Researcher: The target is a CENP-V/GFA domain-containing protein: MSEIHAGGCHCGRLRYQFDAPLKDIAHCHCSICWRTSGATVVTWISVPLASFKWLTGSPAAYDSAATCVRYFCGNCGAHMALFTRNSPNEMDVTIATLDQPELAVPSRHIWIENRLPWLHLDEDLPGDEGEP

The starting minibinder is: GPLILTEDEEFYFYYILGFRKMDAFRKQPGLTGAEAMQKFLSDPANRAEFEAKLAEPRAAGKFPPEVQEAMRNPRRRHQ

Here is the predicted structure of the unmutated complex.
């Protein structure tokens, strides 16, 4: 069954679309997410790369690791997506940039060992050290 | 015609070859990831390079150990 979802950056120059249910959503506490976004947590949905496309614009890219590239809007700075060789059939997309982020309900934490000690967020969800 | 790959062979493609080299296609608006991969491989040099790298895993019936481990345990996506 088809589930089309779309999103974009603040300035409107960069928009994307994918076809996937709104599942596989995780709060990431890793330090690279902190320093590339300026946020204390970034929440991602993992979607099939095969259905993911940029609708408008072309993203700026940052090679955050030998295995990972992160995509963002070069005009307004919105952090949008990442692609990793370690899960090459997927694209991770920031839920905050979805048109309807309220529909994307997280189910877990990753990199929980890096969680800031004063952060109280979705404490009932299971947490993985690193990313399983 | 288009190069037909198994899911594991697509994983292998991205793990060993296509990550950095096809980034421009992955950023191209209007193409899904599937279309971007096929467009990248439509270049005969790109296709020939990947077919050459795929020959040994196909003959052996298995991918290198580090690739097999990544297939079973896709960790550290955000590192």
């Amino acid at each position: 069954m088809s589930e089309i979802h779309a999103g974009g950056c603040h300035c409107g120059r960069l928009r994307y679309q994918f076809d996937a249910p709104l599942k596989d959503i995780a709060h990431c506490h890793c330090s690279i997410c902190w320093r590339t976004s300026g946020a204390t947590v970034v929440t991602w949905i993992s979607v099939p790369l095969a259905s993911f496309k940029w609708l408008t614009g072309s993203p700026a890219a940052y090679d955050s690791a030998a295995t990972c590239v992160r995509y963002f809007c070069g005009n307004c700075g919105a952090h949008m997506a990442l692609f990793t060789r370690n899960s090459p059939n997927e694209m991770d997309v920031t839920i905050a940039t979805l048109d309807q982020p309220e529909l994307a309900v997280p189910s877990r934490h990753i990199w929980i060992e890096n969680r800031l000690p004063w952060l109280h967020l979705d404490e009932d969800l299971p947490g993985d050290e690193g990313e399983p | 015609g288009p190069l037909i790959l198994t899911e594991d062979e697509e994983f292998y493609f991205y793990y060993i070859l296509g990550f950095r080299k096809m980034d421009a296609f992955r950023k191209q608006p209007g193409l899904t990831g599937a279309e971007a991969m096929q467009k990248f491989l439509s270049d005969p040099a790109n296709r020939a390079e990947f077919e050459a790298k795929l020959a040994e895993p196909r003959a052996a019936g298995k991918f290198p150990p580090e690739v097999q481990e990544a297939m079973r345990n896709p960790r550290r996506r955000h590192q």

How does it sit?

Modeller: The structures and binding outcomes here are computational estimates, and none has been measured. In the binder's first helix, Phe11, Tyr14 and Tyr15 cover target Leu49, Arg85 and Pro88. Its second helix lies along target Val69, Tyr71 and Phe83. Binder Gly30 and Gly33 hydrogen-bond to the target backbone between Leu49 and Trp54, and the tail places His78 against target Cys28, Cys33 and Trp44.

Researcher: Binder Phe19 rests on target residues 66 to 69 and Phe83, while Gln28 and Ala70 of the binder have no steady partners. Is F19I+Q28A+A70V worth synthesizing for tighter binding?

Modeller: Likely yes: predicted binding improves, so all three substitutions carry forward. Ile19 sits against target Val69, Tyr71 and Phe83, and Val70 reaches target Asn86 and Pro88. Either branched side chain may improve the nonpolar fit, but their effects cannot be separated.

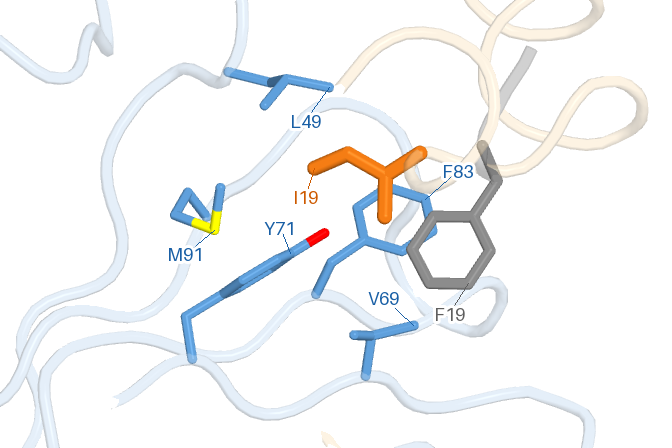
F19I near target Val69, Tyr71 and Phe83, with the old side chain gray, the new one orange and target residues blue. The close-ups each come from a single predicted structure, whose polar contacts are dashed; the text goes by what most predictions agree on, which may be fewer bonds.

Researcher: Binder Tyr14 touches target Leu49, Pro88 and Asn89, and Tyr15 touches target Arg85 and Pro88. Would Y14V+Y15D tighten or loosen the grip?

Modeller: Loosen it greatly, the prediction says, leaving no reliable placement. Smaller side chains probably give up the broad cover that two rings provide around target Pro88.

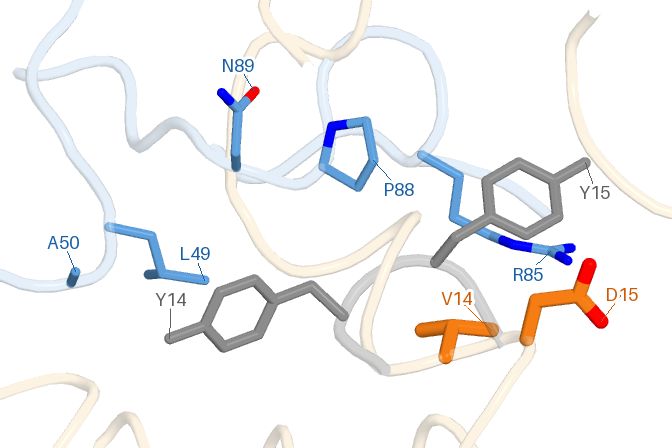
Y14V+Y15D beside target Leu49, Arg85 and Pro88.

Researcher: Give a verdict on Y15S+T32D. Besides Tyr15, it replaces binder Thr32, which hydrogen-bonds to the backbone of target Ala50 and touches target Ser51 and Lys53.

Modeller: Much looser, as computed, with no dependable bound structure. Serine may lose the ring's packing, or aspartate may suit threonine's snug site poorly.

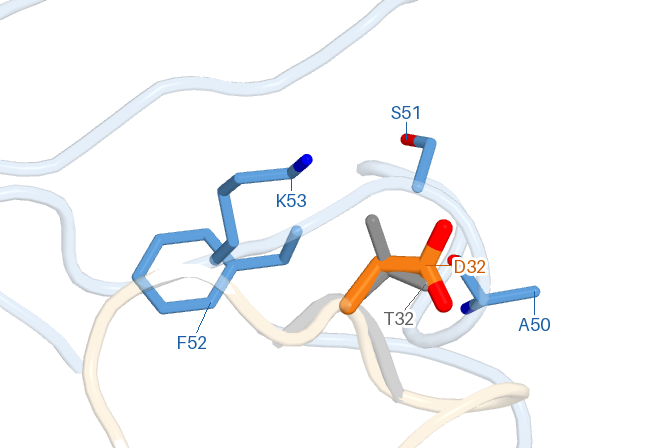
T32D beside target Ala50, Ser51 and Lys53.

Researcher: Binder Ile19 meets target Val69, Tyr71 and Phe83, and Val70 meets target Asn86 and Pro88. Does reverting both, I19F+V70A, disrupt association?

Modeller: Yes, severely in the prediction, and the placement becomes uncertain. Q28A remains, so the earlier gain apparently needs Ile19, Val70 or both. The contacts don't explain so large a drop, since the starting design accommodates both original residues.

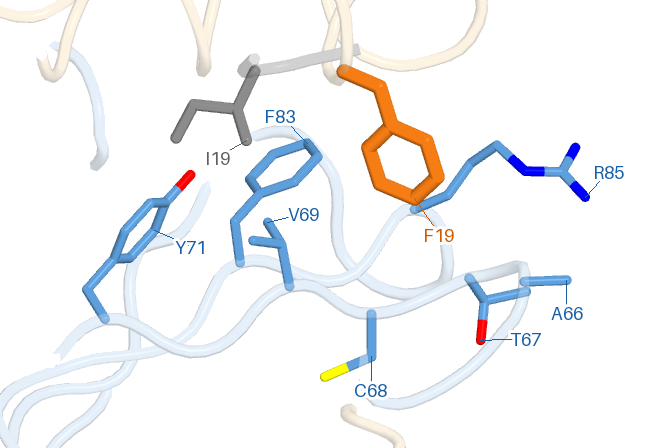
I19F near target Val69, Tyr71 and Phe83.

Researcher: Binder His78 nestles among target Cys28, Cys30 and Cys33 and hydrogen-bonds to target Trp44. Binder Asp8 has no steady partner. Is D8E+V70Q+H78R, which also replaces that valine, worth making?

Modeller: No, it is predicted to bind far worse, without a trustworthy arrangement. Arginine may be too long for histidine's niche, and polar glutamine may forfeit valine's packing.

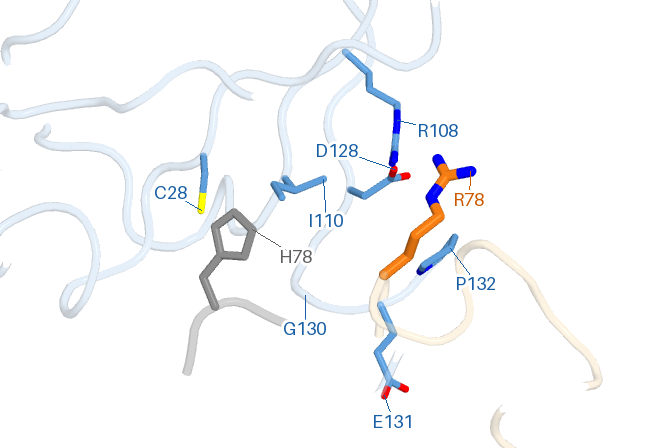
H78R near target Cys28, Arg108 and Glu131.

Researcher: Binder Arg77 and Gln79 only graze target Trp111, with Arg77 also brushing target Glu131. Would R77L+Q79K tighten or loosen the grip?

Modeller: Loosen it sharply, by prediction, and no clear binding mode emerges. Losing a positive charge near target Glu131 could matter, but such faint contacts explain little.

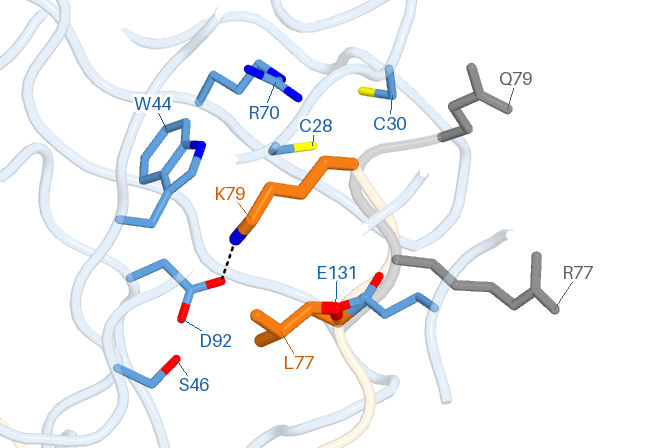
R77L+Q79K near target Trp44, Asp92 and Glu131.

Researcher: Binder Tyr15 leans on target Arg85 and Pro88, Leu31 skims target Phe52 and Lys53, and Ala34 shares a backbone hydrogen bond with target Ala50. Your verdict on Y15F+L31Q+A34E?

Modeller: Far looser, as modelled, with no settled placement. Glutamate may crowd the close approach to target Ala50. Phenylalanine keeps the ring and loses the hydroxyl, but this variant cannot isolate that loss.

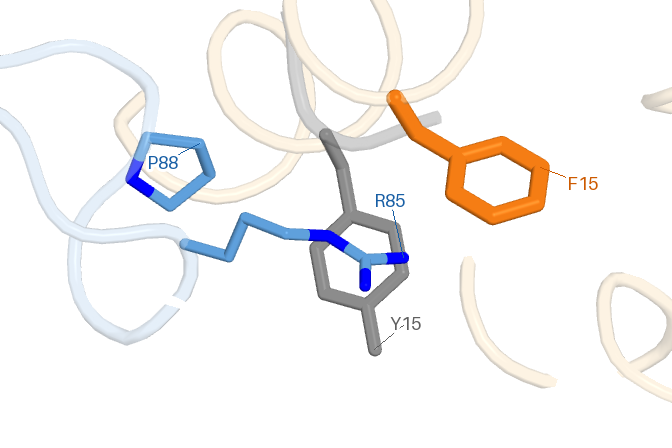
Y15F beside target Arg85 and Pro88.

Researcher: Neither Lys21 nor Phe25 of the binder touches the target consistently. Does K21F+F25H disrupt association?

Modeller: No, predicted association is strongly promoted, and this becomes the best design so far. His25 lies against target Phe52 and hydrogen-bonds to its backbone, while Phe21 brushes target Leu49. Binder Tyr15 also gains a side-chain hydrogen bond to target Arg85. Histidine plausibly supplies a polar ring that an exposed backbone can use, though either substitution could contribute.

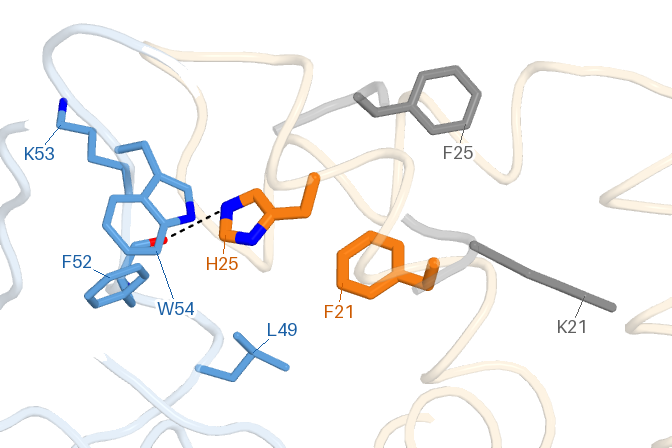
K21F+F25H near target Leu49, Phe52 and Trp54.

Researcher: Binder Ile19 now contacts target Thr67, Val69 and Phe83, and Arg75 rests on target Pro132. Is I19L+R75H worth synthesizing?

Modeller: Probably not; predicted binding looks unchanged, so it isn't kept. Leu19 retains target Thr67 and Phe83, and His75 hydrogen-bonds to target Asp24. Similar hydrophobic bulk and an exchange of tail contacts may leave the balance even.

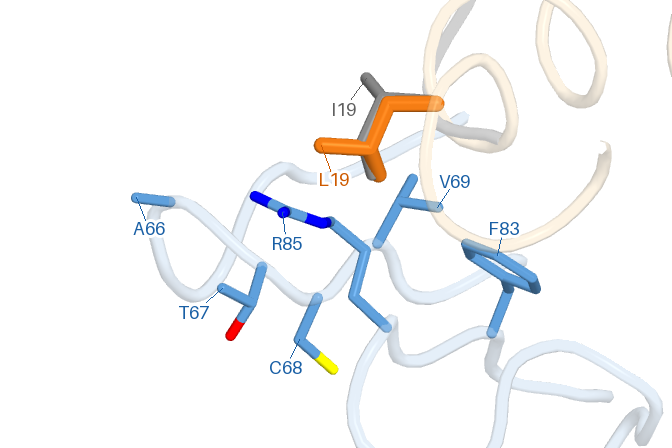
I19L beside target Thr67, Val69 and Phe83.

Researcher: Binder Leu17 has no lasting contact, and Pro29 only skirts target Trp54, Leu55, Gly57 and Ser58. Would L17M+P29V tighten or loosen the grip?

Modeller: Tighten it, according to the prediction, making this the best design so far. Val29 settles against target Thr56 and Ser58, while Met17 stays off the interface. Farther away, binder Arg77 gains a salt bridge with target Glu131. Removing proline may let the loop fit more closely, although methionine could help indirectly.

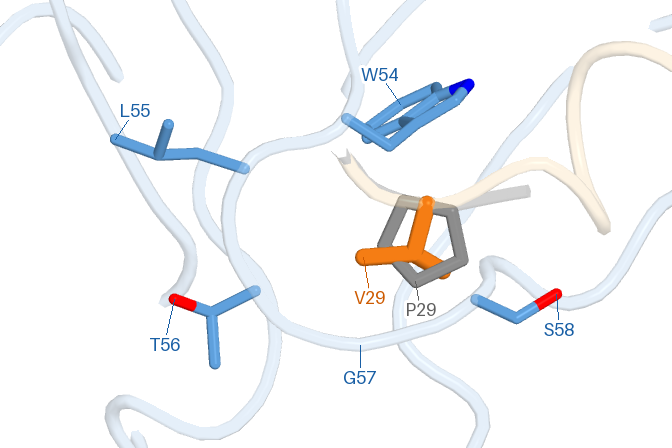
P29V beside target Thr56, Gly57 and Ser58.

Researcher: Binder Phe21 grazes target Leu49, Ala34 hugs target Ala50, and Arg76 holds target Asn86 through packing and a backbone hydrogen bond. Is F21I+A34V+R76K tighter, looser or the same?

Modeller: Much looser, as computed. Ile21 loses contact, Val34 touches target Ala50 without the backbone bond, and Lys76 merely brushes target Glu131. Binder Met22 also leaves target Tyr71 and Met91, suggesting that the helix shifts.

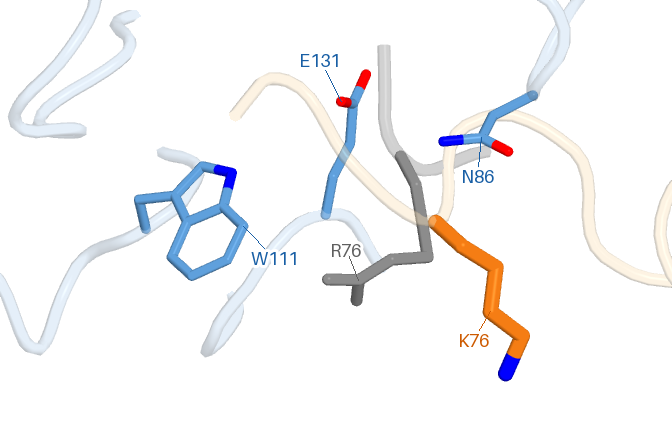
R76K near target Asn86, Trp111 and Glu131.

Researcher: Binder Glu10 hardly reaches target Ala50, whereas Met22 sits among target Leu49, Tyr71, Phe83 and Met91. Does E10P+M22E disrupt association?

Modeller: No, predicted association is about the same, and the variant isn't adopted. Pro10 has no steady partner. Glu22 still touches target Phe83 and hydrogen-bonds to target Tyr71, which may offset the lost hydrophobic packing.

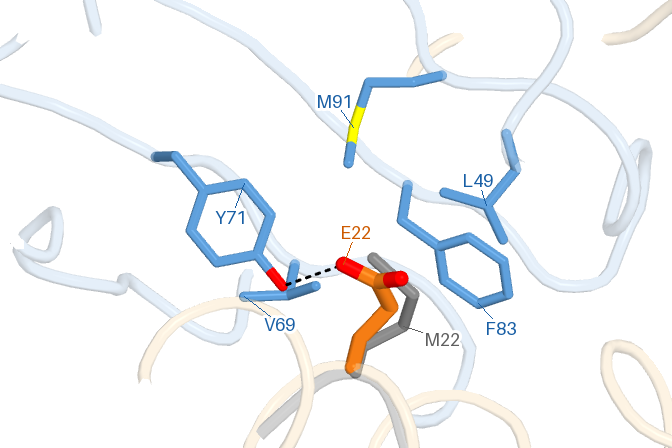
M22E among target Leu49, Tyr71, Phe83 and Met91.

Researcher: F11V+M22Y replaces that same methionine and binder Phe11, which covers target Pro88 and Asn89. Is it worth making?

Modeller: No, it is expected to bind far worse. Val11 keeps only target Asn89. Tyr22 meets target Val69 and Phe83, while binder Ile19 loses target Cys68 and Val69. The rigid ring may displace its neighbour, and uncovering target Pro88 may add to the cost.

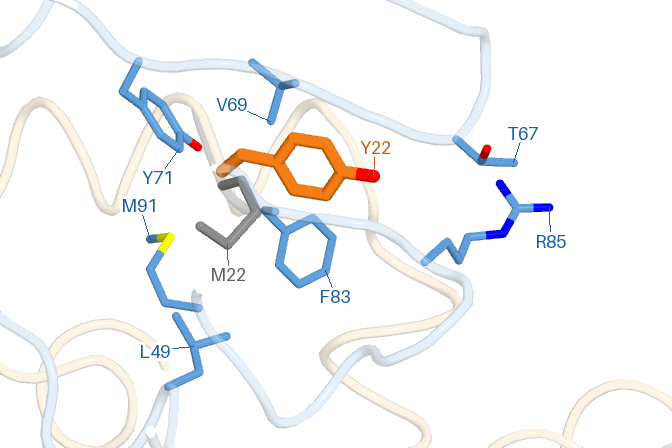
M22Y near target Val69, Tyr71 and Phe83.

Researcher: Would Y14T+M22F tighten or loosen the grip? It changes the methionine again, plus binder Tyr14, which spans target Leu49, Pro88 and Asn89.

Modeller: Loosen it greatly, the prediction says. Thr14 hydrogen-bonds to target Pro88 and Asn89 but no longer reaches target Leu49. Phe22 keeps methionine's partners except target Tyr71. The new polar bonds apparently cannot repay the lost packing.

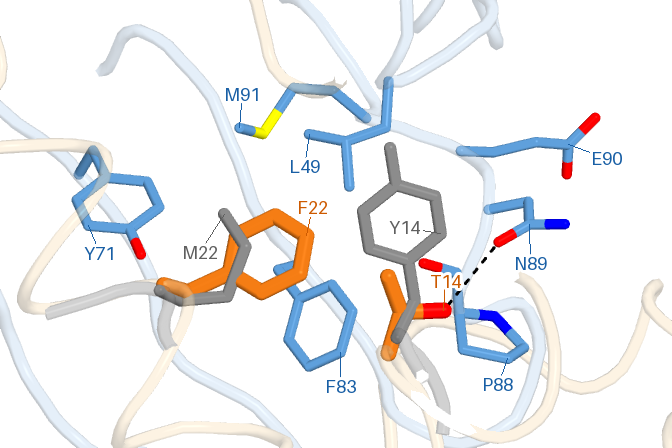
Y14T+M22F near target Leu49, Phe83, Pro88 and Asn89.

Researcher: Binder Pro74 rests on target Ser87, and Phe21 lightly touches target Leu49. Your verdict on F21I+P74T?

Modeller: Looser, as modelled. Ile21 again loses contact, and Thr74 only skims the target loop around Ser87. Proline may steady the tail. Both variants containing F21I lose ground, which suggests a role for the ring without isolating it.

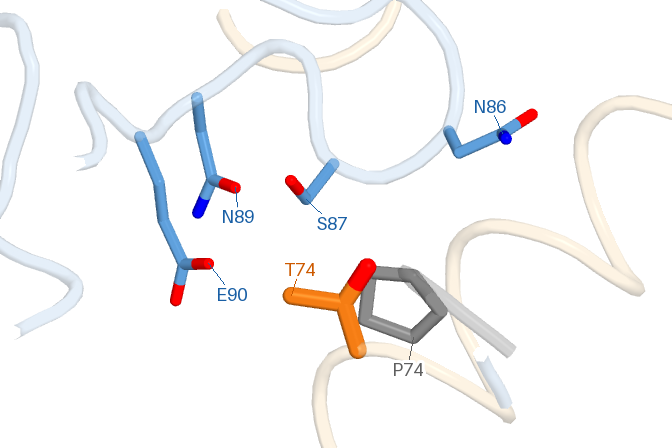
P74T beside target Asn86, Ser87, Asn89 and Glu90.

Researcher: Binder His25 bonds to the backbone of target Phe52, Gly33 pairs with the backbone of target Leu49, Ala50 and Phe52, and Tyr14 bridges target Leu49 and Pro88. Does Y14M+H25M+G33L disrupt association?

Modeller: Yes, the predicted disruption is large. Met14 touches target Phe83 and Pro88, Met25 only grazes target Phe52 and Trp54, and Leu33 meets target Leu49 and Ala50 without glycine's hydrogen bonds. Leucine probably holds the backbones apart, and methionine cannot replace histidine's bond, though each substitution's share is unknown.

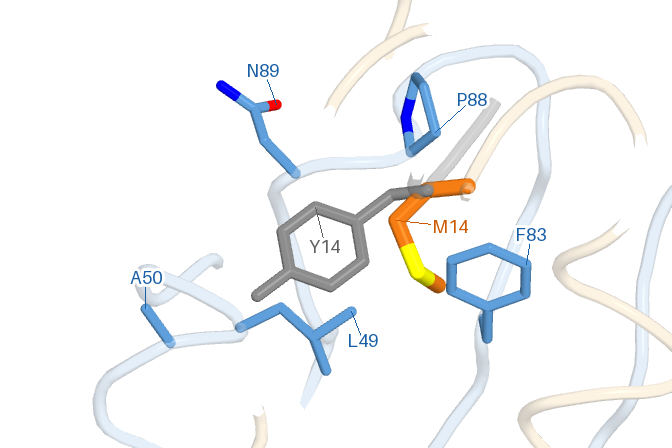
Y14M near target Leu49, Phe83 and Pro88.

Researcher: Which design comes out best overall?

Modeller: The one carrying L17M+F19I+K21F+F25H+Q28A+P29V+A70V, predicted to bind far better than the start: GPLILTEDEEFYFYYIMGIRFMDAHRKAVGLTGAEAMQKFLSDPANRAEFEAKLAEPRAAGKFPPEVQEVMRNPRRRHQ

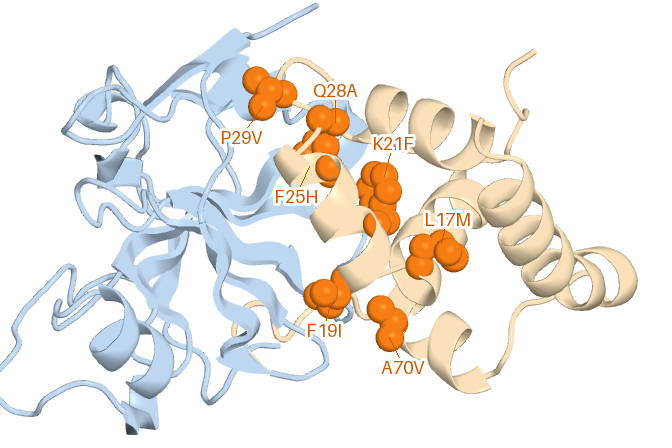
The final complex, with the target pale blue, the binder pale orange and side chains that differ from the start as orange spheres.

Researcher: What does this target want from a binder?

Modeller: The predictions favor aromatic side chains at binder positions 11, 14 and 15 around target Pro88, and an aliphatic one, isoleucine or leucine, at 19 against target Phe83. At binder position 22 they favor a flexible chain that reaches target Tyr71, with methionine and glutamate both appearing acceptable.

Along target residues 49 to 58, they favor backbone hydrogen bonding through binder His25, Gly30, Thr32 and the small Gly33 and Ala34, with Phe21 and Val29 nearby. Toward the binder's tail, they favor Val70, Pro74 and Arg76 by target Asn86 and Ser87, a positive Arg77 among target Asp24, Asp92 and Glu131, and a compact His78 against target Trp44 and the cysteines.

They argue against shrinking the first helix's aromatics, putting rings at binder position 22, adding bulk at 33 or 34, and replacing Arg77 or His78. Because the substitutions come in groups, each single-position preference remains an inference.